# Antibody Fv against a ligand-binding SH3 protein from Enterobacterales

Target, ligand-binding protein SH3 (the sequence may cover a single domain): MAWCKAVLSPASVTHDYTSAYPDPIAVSKGERVLISHCDLQWRGWVWVTLASGKSGWAPQQLFSALSSHEGLCREDYCAHELTVRTGETLTILNALNGWYYAQKADGERGWLPQECATLL

Starting binder, an antibody Fv with heavy and light variable domains: VH: QVQLVQSGAEVKKPGASVKVSCRASGYTFVLYGMSWVRQAPGQGLEWMGWIRTSRGETDYSQKLQGRVTMTTDTSTNTVYMELRTLQSDDTAVYYCARTPGLSPGSAYYNYKDVWGQGTTVTVSS VL: DVVMTQSPLSLPVTLGQPASISCRSSQSVGYYNGPIFLNWFQQGPGQSPRRLIYKASDRDSGVPDRFSGSGSGTDFTLKISRVEAEDVGVYYCMQLFKLPRTFGGGTKVEIK

The predicted pose of the binder on its target:
Amino acid sequence: MAWCKAVLSPASVTHDYTSAYPDPIAVSKGERVLISHCDLQWRGWVWVTLASGKSGWAPQQLFSALSSHEGLCREDYCAHELTVRTGETLTILNALNGWYYAQKADGERGWLPQECATLL
Amino acid sequence: QVQLVQSGAEVKKPGASVKVSCRASGYTFVLYGMSWVRQAPGQGLEWMGWIRTSRGETDYSQKLQGRVTMTTDTSTNTVYMELRTLQSDDTAVYYCARTPGLSPGSAYYNYKDVWGQGTTVTVSS
Amino acid sequence: DVVMTQSPLSLPVTLGQPASISCRSSQSVGYYNGPIFLNWFQQGPGQSPRRLIYKASDRDSGVPDRFSGSGSGTDFTLKISRVEAEDVGVYYCMQLFKLPRTFGGGTKVEIK
Repeated sequence: MAWCKAVLSPASVTHDYTSAYPDPIAVSKGERVLISHCDLQWRGWVWVTLASGKSGWAPQQLFSALSSHEGLCREDYCAHELTVRTGETLTILNALNGWYYAQKADGERGWLPQECATLL
Repeated sequence: QVQLVQSGAEVKKPGASVKVSCRASGYTFVLYGMSWVRQAPGQGLEWMGWIRTSRGETDYSQKLQGRVTMTTDTSTNTVYMELRTLQSDDTAVYYCARTPGLSPGSAYYNYKDVWGQGTTVTVSS
Repeated sequence: DVVMTQSPLSLPVTLGQPASISCRSSQSVGYYNGPIFLNWFQQGPGQSPRRLIYKASDRDSGVPDRFSGSGSGTDFTLKISRVEAEDVGVYYCMQLFKLPRTFGGGTKVEIK
């Protein structure tokens, strides 16, 4: 992911984390989205609304601005979060905005807070 | 179980400072933020500000900006709220309450409401 | 700041009768087609506040189903279908969409 810092490192889960996102959005490269600016954007996540009407959080860095409220998606993105348990080993692929994008041993990929894992 | 335990009541003179502690247990401290809310006698609730415990980032109400400082100690899972230059209208019960801390999205949907028992601060000459 | 206006300020109710509390925000408290950042709290005499409703309409765990929330945009309502003696206290709406987070002025529910 060109918009994320590459890590490519094993990590150990240090805190349990349960996915909070039952129906994560997915955004395709080239897709136009509405971006709602938020006073909480200091974390780098913005609320986006797809043409389908589905909405969710996405990294601000994912989008090229088309206007103050519209962005063009630069790469494929899925908001899926991992559920992990302490002691589990992950492969960290990328880091962005205080989160890791990681892969579990079974091949499942998703986001988790950086506070929940330590690079090995 | 998830619990927030606050420090005991305080009596202060005008111009002094007060530092109230809020110790958390039963959950992963760094994954949540902490808000402080106060309630003057016979009055409603007033949001004072919040702190993201993992990074120490804060936002304070404009009314209290410059007089309030919130800090954390992740080794003891404790948040502190210090209010300086106290005046009589700062007399209130001060509550800590667990809030989303990592991002507006994921933590917002899955956090459980938890409040401390309250700390009475009385400012009198 | 987003101003939250509650009415009525005082609501005397006969046991077993319904109660309705209004909350109006000075602006929308949610994203287009997104979550509504509006909570309802209950504070019994001498107690800490307790969240009853989040996202305008979702009951918190352990909250009796006689409590319901509704509304969108800027107009929100908390209803108690049948008031019980334990429901005495002050009810607050709160928005958490914009900083600073702001509460309504409160509605005191009491048994007449």

## The site

Residue numbers run sequentially along each chain. SH3 domains are small β-rich folds, many of which recognise proline-rich peptides.

The starting binder sits on a surface rich in tryptophan, with charged residues around it. Heavy-chain P104 rests against target W57, and light-chain Y31 covers S36, C38, W47 and W57. Light-chain P35 also meets W47, while L99 contacts L40. On another side, heavy-chain S54 hydrogen-bonds to target E115, with V30 and L102 against the same residue. Heavy-chain R52 lies near target R43, a pairing of like charges.

Whether a substitution strengthens, weakens or preserves binding is judged by computation, and the structures are modelled too; nothing here is measured, and real binding remains unknown. Each variant is built on the current lead, which at first is the starting binder.

## CDR-H3 over the tryptophans

Bearing heavy-chain T28V + P104L + G105A, the binder is predicted to bind with unchanged strength, so the current lead stays. L104 reaches target W42, W45 and W99 as well as W57, and its backbone hydrogen-bonds to W57. A105 gains Y21 and a backbone hydrogen bond to E81, where G105 only grazed W57. V28 keeps the H15 contact. The extra contacts bring no predicted gain, and the model doesn't show why.

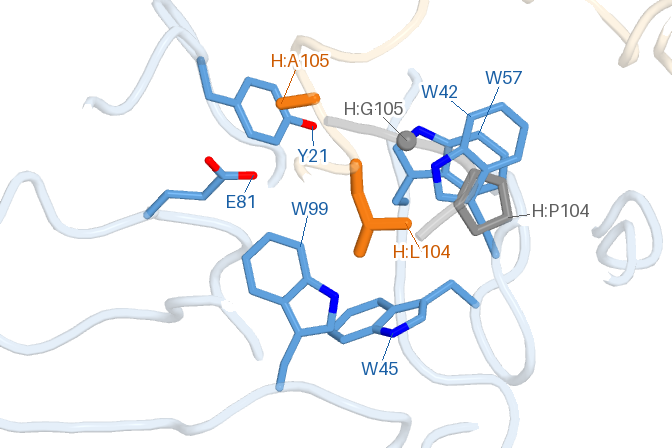
Heavy-chain P104L + G105A, old side chains gray and new ones orange, with the old binder laid onto the new pose and target Y21, W42, W45, W57, E81 and W99 in blue. The close-ups each come from a single predicted structure, whose polar contacts are dashed; the description keeps to bonds found in a majority of the models.

Against the target, the heavy-chain S103N + N110I variant is predicted to perform on par with the current lead, which is kept. N103 settles against target W99, which S103 only grazed, while I110 gives up a marginal touch on T18. Both changes are small, which probably explains the level result.

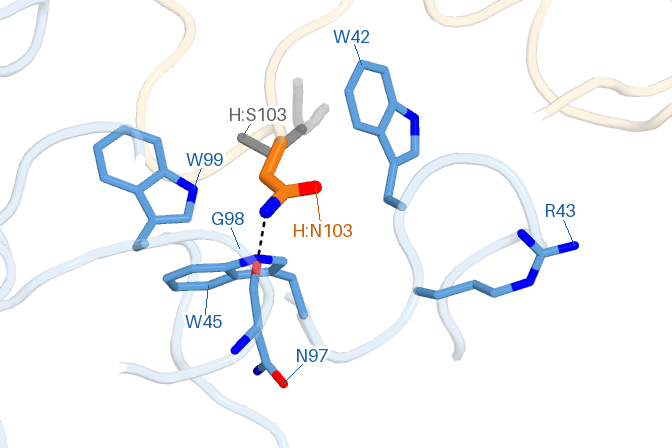
Heavy-chain S103N beside target W42, R43, W45, N97, G98 and W99.

## CDR-H1 and CDR-L1

With heavy-chain M34I + light-chain Y32N, the binder is a comparable predicted hit, and the current lead carries on. Heavy-chain position 34 has no steady target contact before or after. Light-chain Y32 lightly touches W47, T49 and S55; N32 lightly touches S36 instead. Heavy-chain S106 gains a hydrogen bond to target Y17. Neither substituted residue has much contact to lose, which fits the small effect.

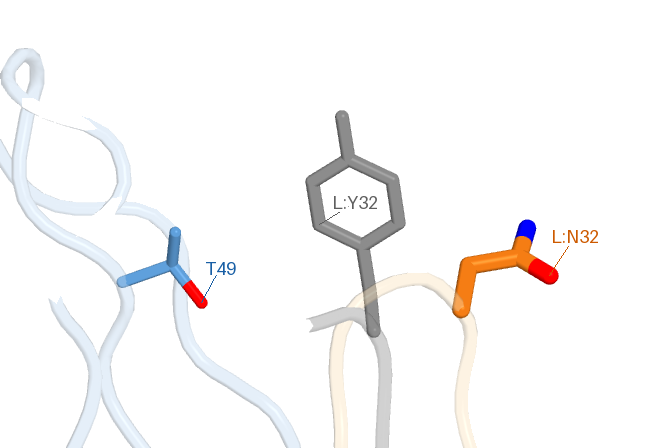
Light-chain Y32N near target T49.

## CDR-H2 near R43 and E115

For the heavy-chain W50D + R52D + L102W variant, predicted affinity is lower than the current lead's, so it is dropped. Before the change, R52 sits near target R43, L102 lies against E115, and W50 has no steady contact. The new side chains have no reliable modelled placement, so their contacts cannot explain the loss. Two added negative charges in a region containing E115 may contribute, but the three effects are not separated.

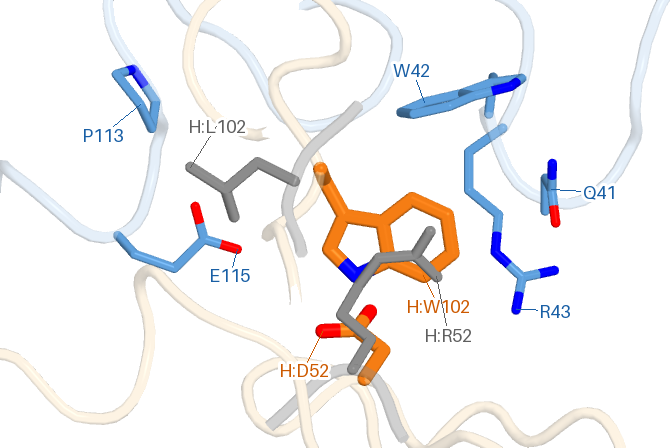
Heavy-chain R52D + L102W, with target Q41, W42, R43, P113 and E115.

In the modelled complex, the heavy-chain E57G + G101I + L102K variant is predicted to bind as favorably as the current lead, which remains in place. I101 and K102 both lie against target W42, but K102 leaves E115 and forms no salt bridge there. G57 loses a faint touch on R43, and light-chain Y31 loses W57. These gains and losses plausibly cancel.

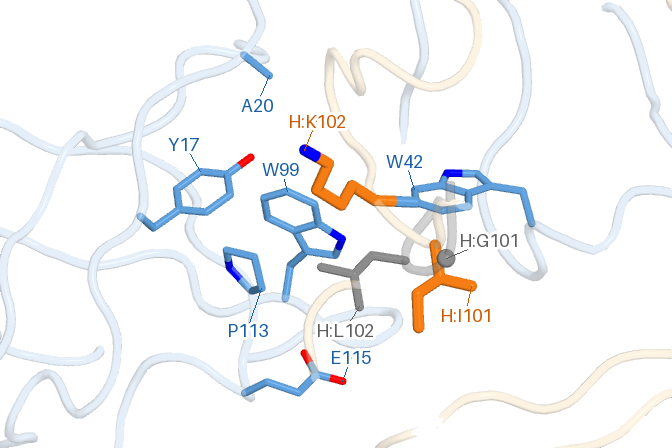
Heavy-chain G101I + L102K, with target Y17, A20, W42, W99, P113 and E115.

Following heavy-chain W50L + light-chain P35M, predicted binding is unaltered and the current lead is retained. L50 just reaches target Q41, where W50 had no steady contact. M35 only skims W47, whereas P35 sits firmly against it. The loss at W47 seems tolerable in this pairing, though the contacts don't show what offsets it.

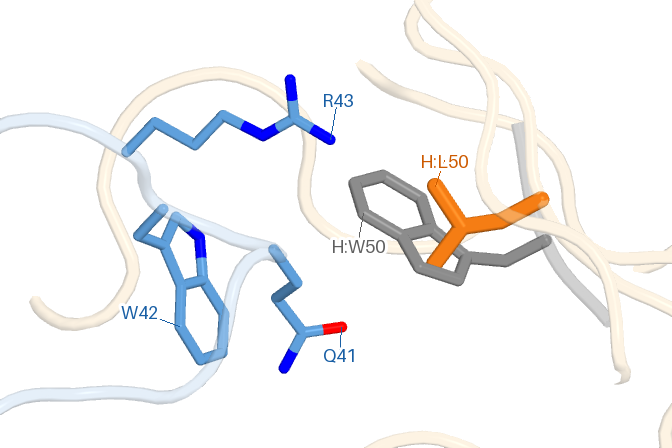
Heavy-chain W50L near target Q41, W42 and R43.

Carrying heavy-chain D59S + light-chain G34P, the binder is predicted to bind with the same strength, leaving the current lead unchanged. S59 makes a slight contact with target Q41. P34 now rests on W47, but neighbouring Y31 loses S36, C38 and W47. The new proline contact may compensate for part of that loss.

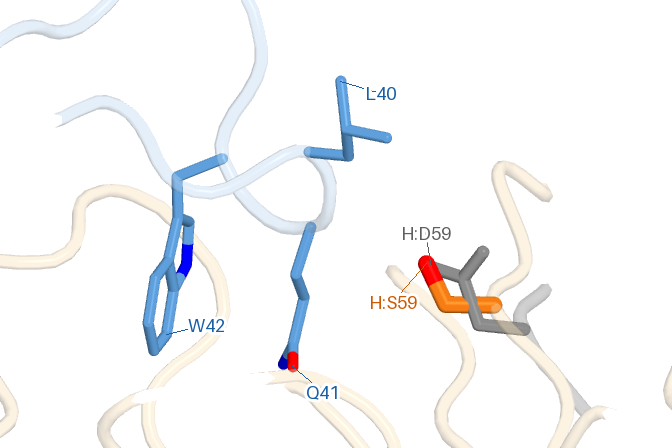
Heavy-chain D59S near target L40, Q41 and W42.

Against the target, the heavy-chain S54D + G105P + light-chain P35I variant is predicted to perform worse than the current lead and is not carried forward. The lead has S54 hydrogen-bonded to E115, G105 close to W57 and P35 against W47. None of the replacements is placed with confidence. Repulsion between D54 and target E115 is a plausible contributor, but nothing isolates it from the other two changes.

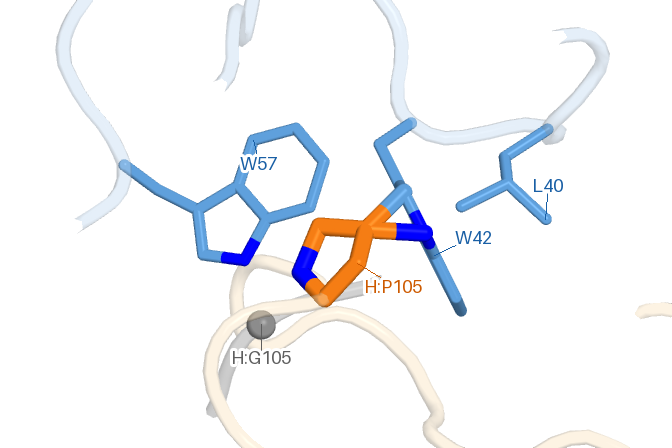
Heavy-chain G105P near target L40, W42 and W57.

## Light-chain Y31 and L99, with the CDR-H3 loop

Heavy-chain D59K + G101Q + light-chain Y31E gives a predicted hit comparable to the current lead, which stays. E31 keeps target S36 and gains H37, but gives up C38, W47 and W57. Q101 skims W42, K59 finds no steady partner, and heavy-chain V30 gains H15. Losing the broad aromatic contact of Y31 is evidently tolerated in this combination, perhaps because new contacts form elsewhere.

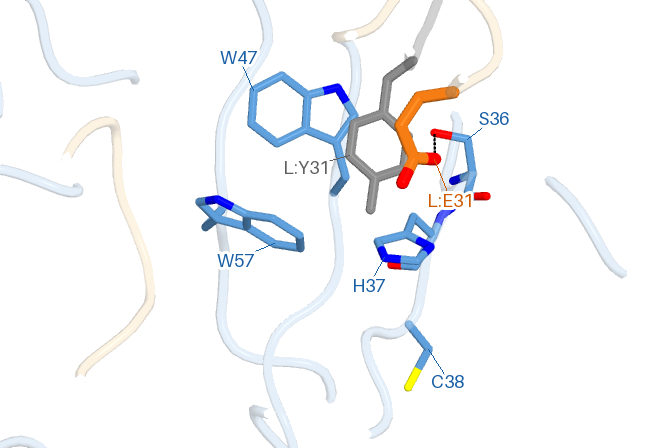
Light-chain Y31E beside target S36, H37, C38, W47 and W57.

For the heavy-chain L102I + light-chain Y31E variant, predicted affinity is similar to the current lead's, and the lead is unchanged. The whole pose shifts. I102 moves from target E115 to W42, E31 retains only S36, and heavy-chain Y108 gains W57. The new tryptophan contacts may balance what Y31 loses.

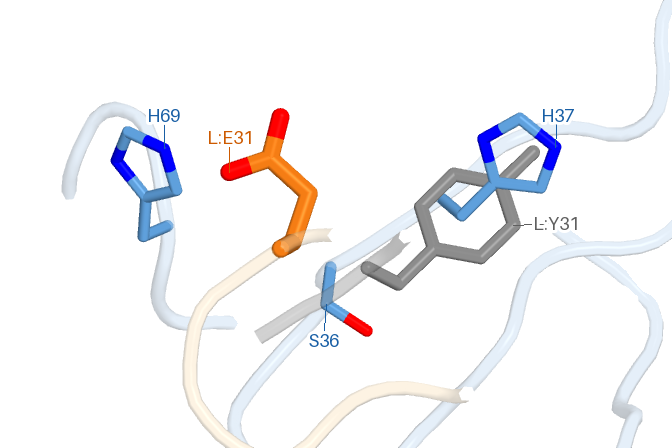
Light-chain Y31E with the old binder laid onto the new pose, beside target S36, H37 and H69.

In the modelled complex, the heavy-chain G101S + light-chain L99I variant is predicted to bind as favorably as the current lead, which is kept. S101 lightly touches target Q41 and W42. I99 leaves L40 and only grazes D39. Both residues are uncharged and their contacts are modest, which may be why little changes.

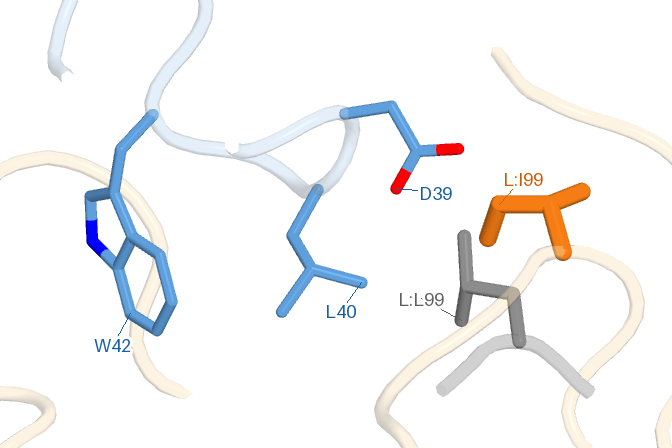
Light-chain L99I near target D39, L40 and W42.

## Heavy-chain 105 and the light-chain flank

Following heavy-chain V30I + G105R, predicted binding is enhanced, and this variant becomes the current lead. I30 stays against target E115, as V30 did. Position 105 changes far more: G105 only grazed W57, whereas R105 lies against Y21, W45, A79, W99 and W111. Its side chain also hydrogen-bonds to the A79 backbone and forms a salt bridge with E81. Heavy-chain R52 now pairs with E115, and S103 contacts W45 and hydrogen-bonds to W99. A long, positive side chain plausibly suits this acidic and aromatic pocket, though the two substitutions are not tested apart.

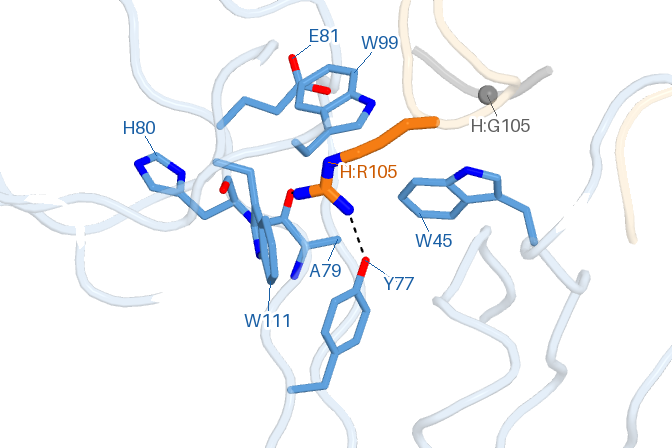
Heavy-chain G105R among target W45, Y77, A79, H80, E81, W99 and W111.

Bearing light-chain G30S + Y32L + R101K, the binder is predicted to bind more strongly, and it takes over as the current lead. L32 rests against target T49, and its backbone hydrogen-bonds to W47 and T49. S30 has no steady contact, and K101 only skims Q41, to which R101 hydrogen-bonded. Heavy-chain Y108 gains W57 and Y109 gains Y21, while R52 loses its salt bridge with E115 and S103 its hydrogen bond to W99. L32 may help, but the mixed contacts don't fully explain the gain.

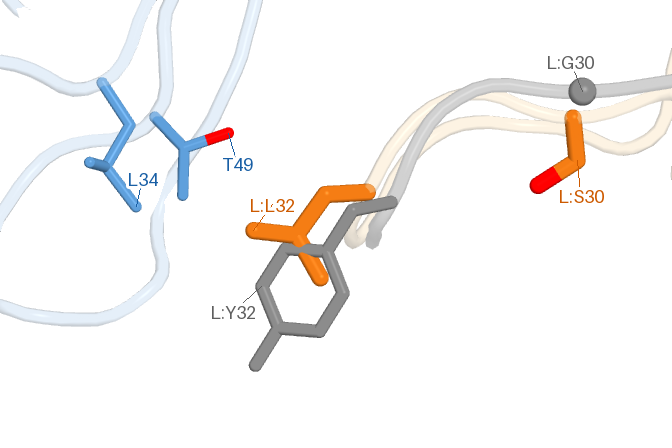
Light-chain G30S + Y32L near target L34 and T49.

Against the target, the heavy-chain R105F + Y108L variant is predicted to perform worse than the current lead, which is retained. F105 still lies against Y21, W45, W57 and E81, but loses the hydrogen bond to the A79 backbone and the salt bridge with E81. L108 loses Y108's contact with W57. R52 regains its E115 salt bridge, without rescuing the prediction. The missing charge pairing at 105 is a likely contributor, but Y108L changes alongside it.

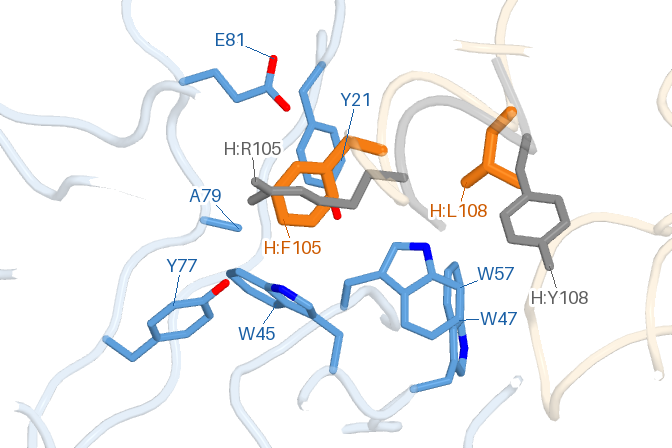
Heavy-chain R105F + Y108L, with target Y21, W45, W47, W57, Y77, A79 and E81.

Light-chain Y31D + L99R makes a stronger predicted hit than the current lead and replaces it. D31 gives up C38, W47 and W57, keeps S36, and gains side-chain hydrogen bonds to H69 and the H37 backbone. R99 keeps the backbone hydrogen bond to D39 and adds a salt bridge with it, despite lying near the like-charged R43. Heavy-chain R52 again pairs with E115, while D59 trades its salt bridge with R43 for contact with Q41. The new polar and charged pairings plausibly outweigh the lost aromatic contact, but the two substitutions arrive together.

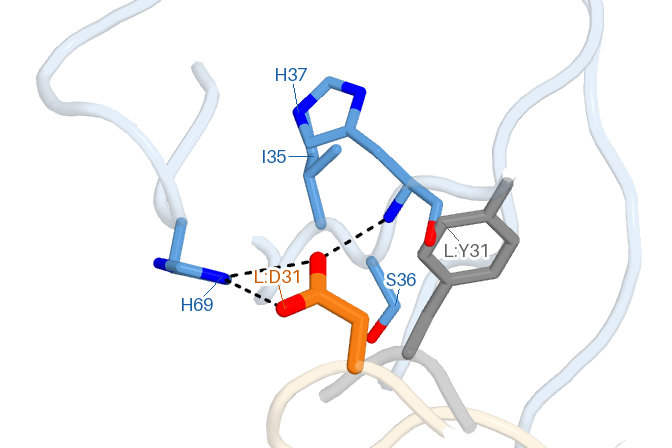
Light-chain Y31D with the old binder laid onto the new pose, beside target I35, S36, H37 and H69.

## The final design

This last lead is the overall best, predicted to be far better than the starting binder, with a confidently modelled interface.

Final binder, heavy and light variable domains: VH: QVQLVQSGAEVKKPGASVKVSCRASGYTFILYGMSWVRQAPGQGLEWMGWIRTSRGETDYSQKLQGRVTMTTDTSTNTVYMELRTLQSDDTAVYYCARTPGLSPRSAYYNYKDVWGQGTTVTVSS VL: DVVMTQSPLSLPVTLGQPASISCRSSQSVSDLNGPIFLNWFQQGPGQSPRRLIYKASDRDSGVPDRFSGSGSGTDFTLKISRVEAEDVGVYYCMQLFKRPKTFGGGTKVEIK

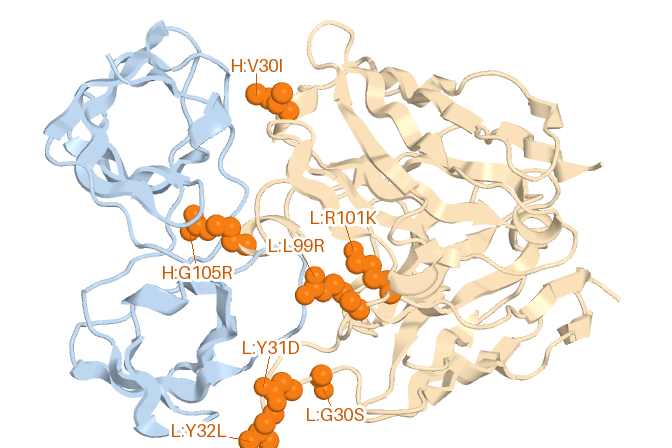
The whole final complex, target pale blue and binder pale orange, with the side chains that differ from the start as orange spheres.

## What this target wants from a binder

The predictions favor matching charge at the target's acidic spots while keeping contact with its tryptophans. Heavy-chain 105 is the clearest position: arginine reaches E81 and the surrounding aromatics. Alanine there is level in its combination, while proline and phenylalanine appear only in weaker ones.

At E115, the final model uses heavy-chain R52 and R55 for salt bridges and S54 for a hydrogen bond. Acidic residues at 50, 52 or 54 are best avoided, though that caution rests on combined substitutions.

On the light chain, arginine at 99 suits D39, and aspartate at 31 suits H37 and H69. Glutamate at 31 is only level in two earlier combinations, so negative charge alone doesn't guarantee a gain. Leucine at 32 belongs to a favorable trio, but its own share is unknown.

Heavy-chain P104 supports the tryptophan contacts in the final model, and light-chain P35 meets W47. Heavy-chain 101 and 102 look more forgiving: several replacements leave predicted binding level. More contacts do not by themselves predict stronger binding; the kind of contact, and what is lost to gain it, matter too.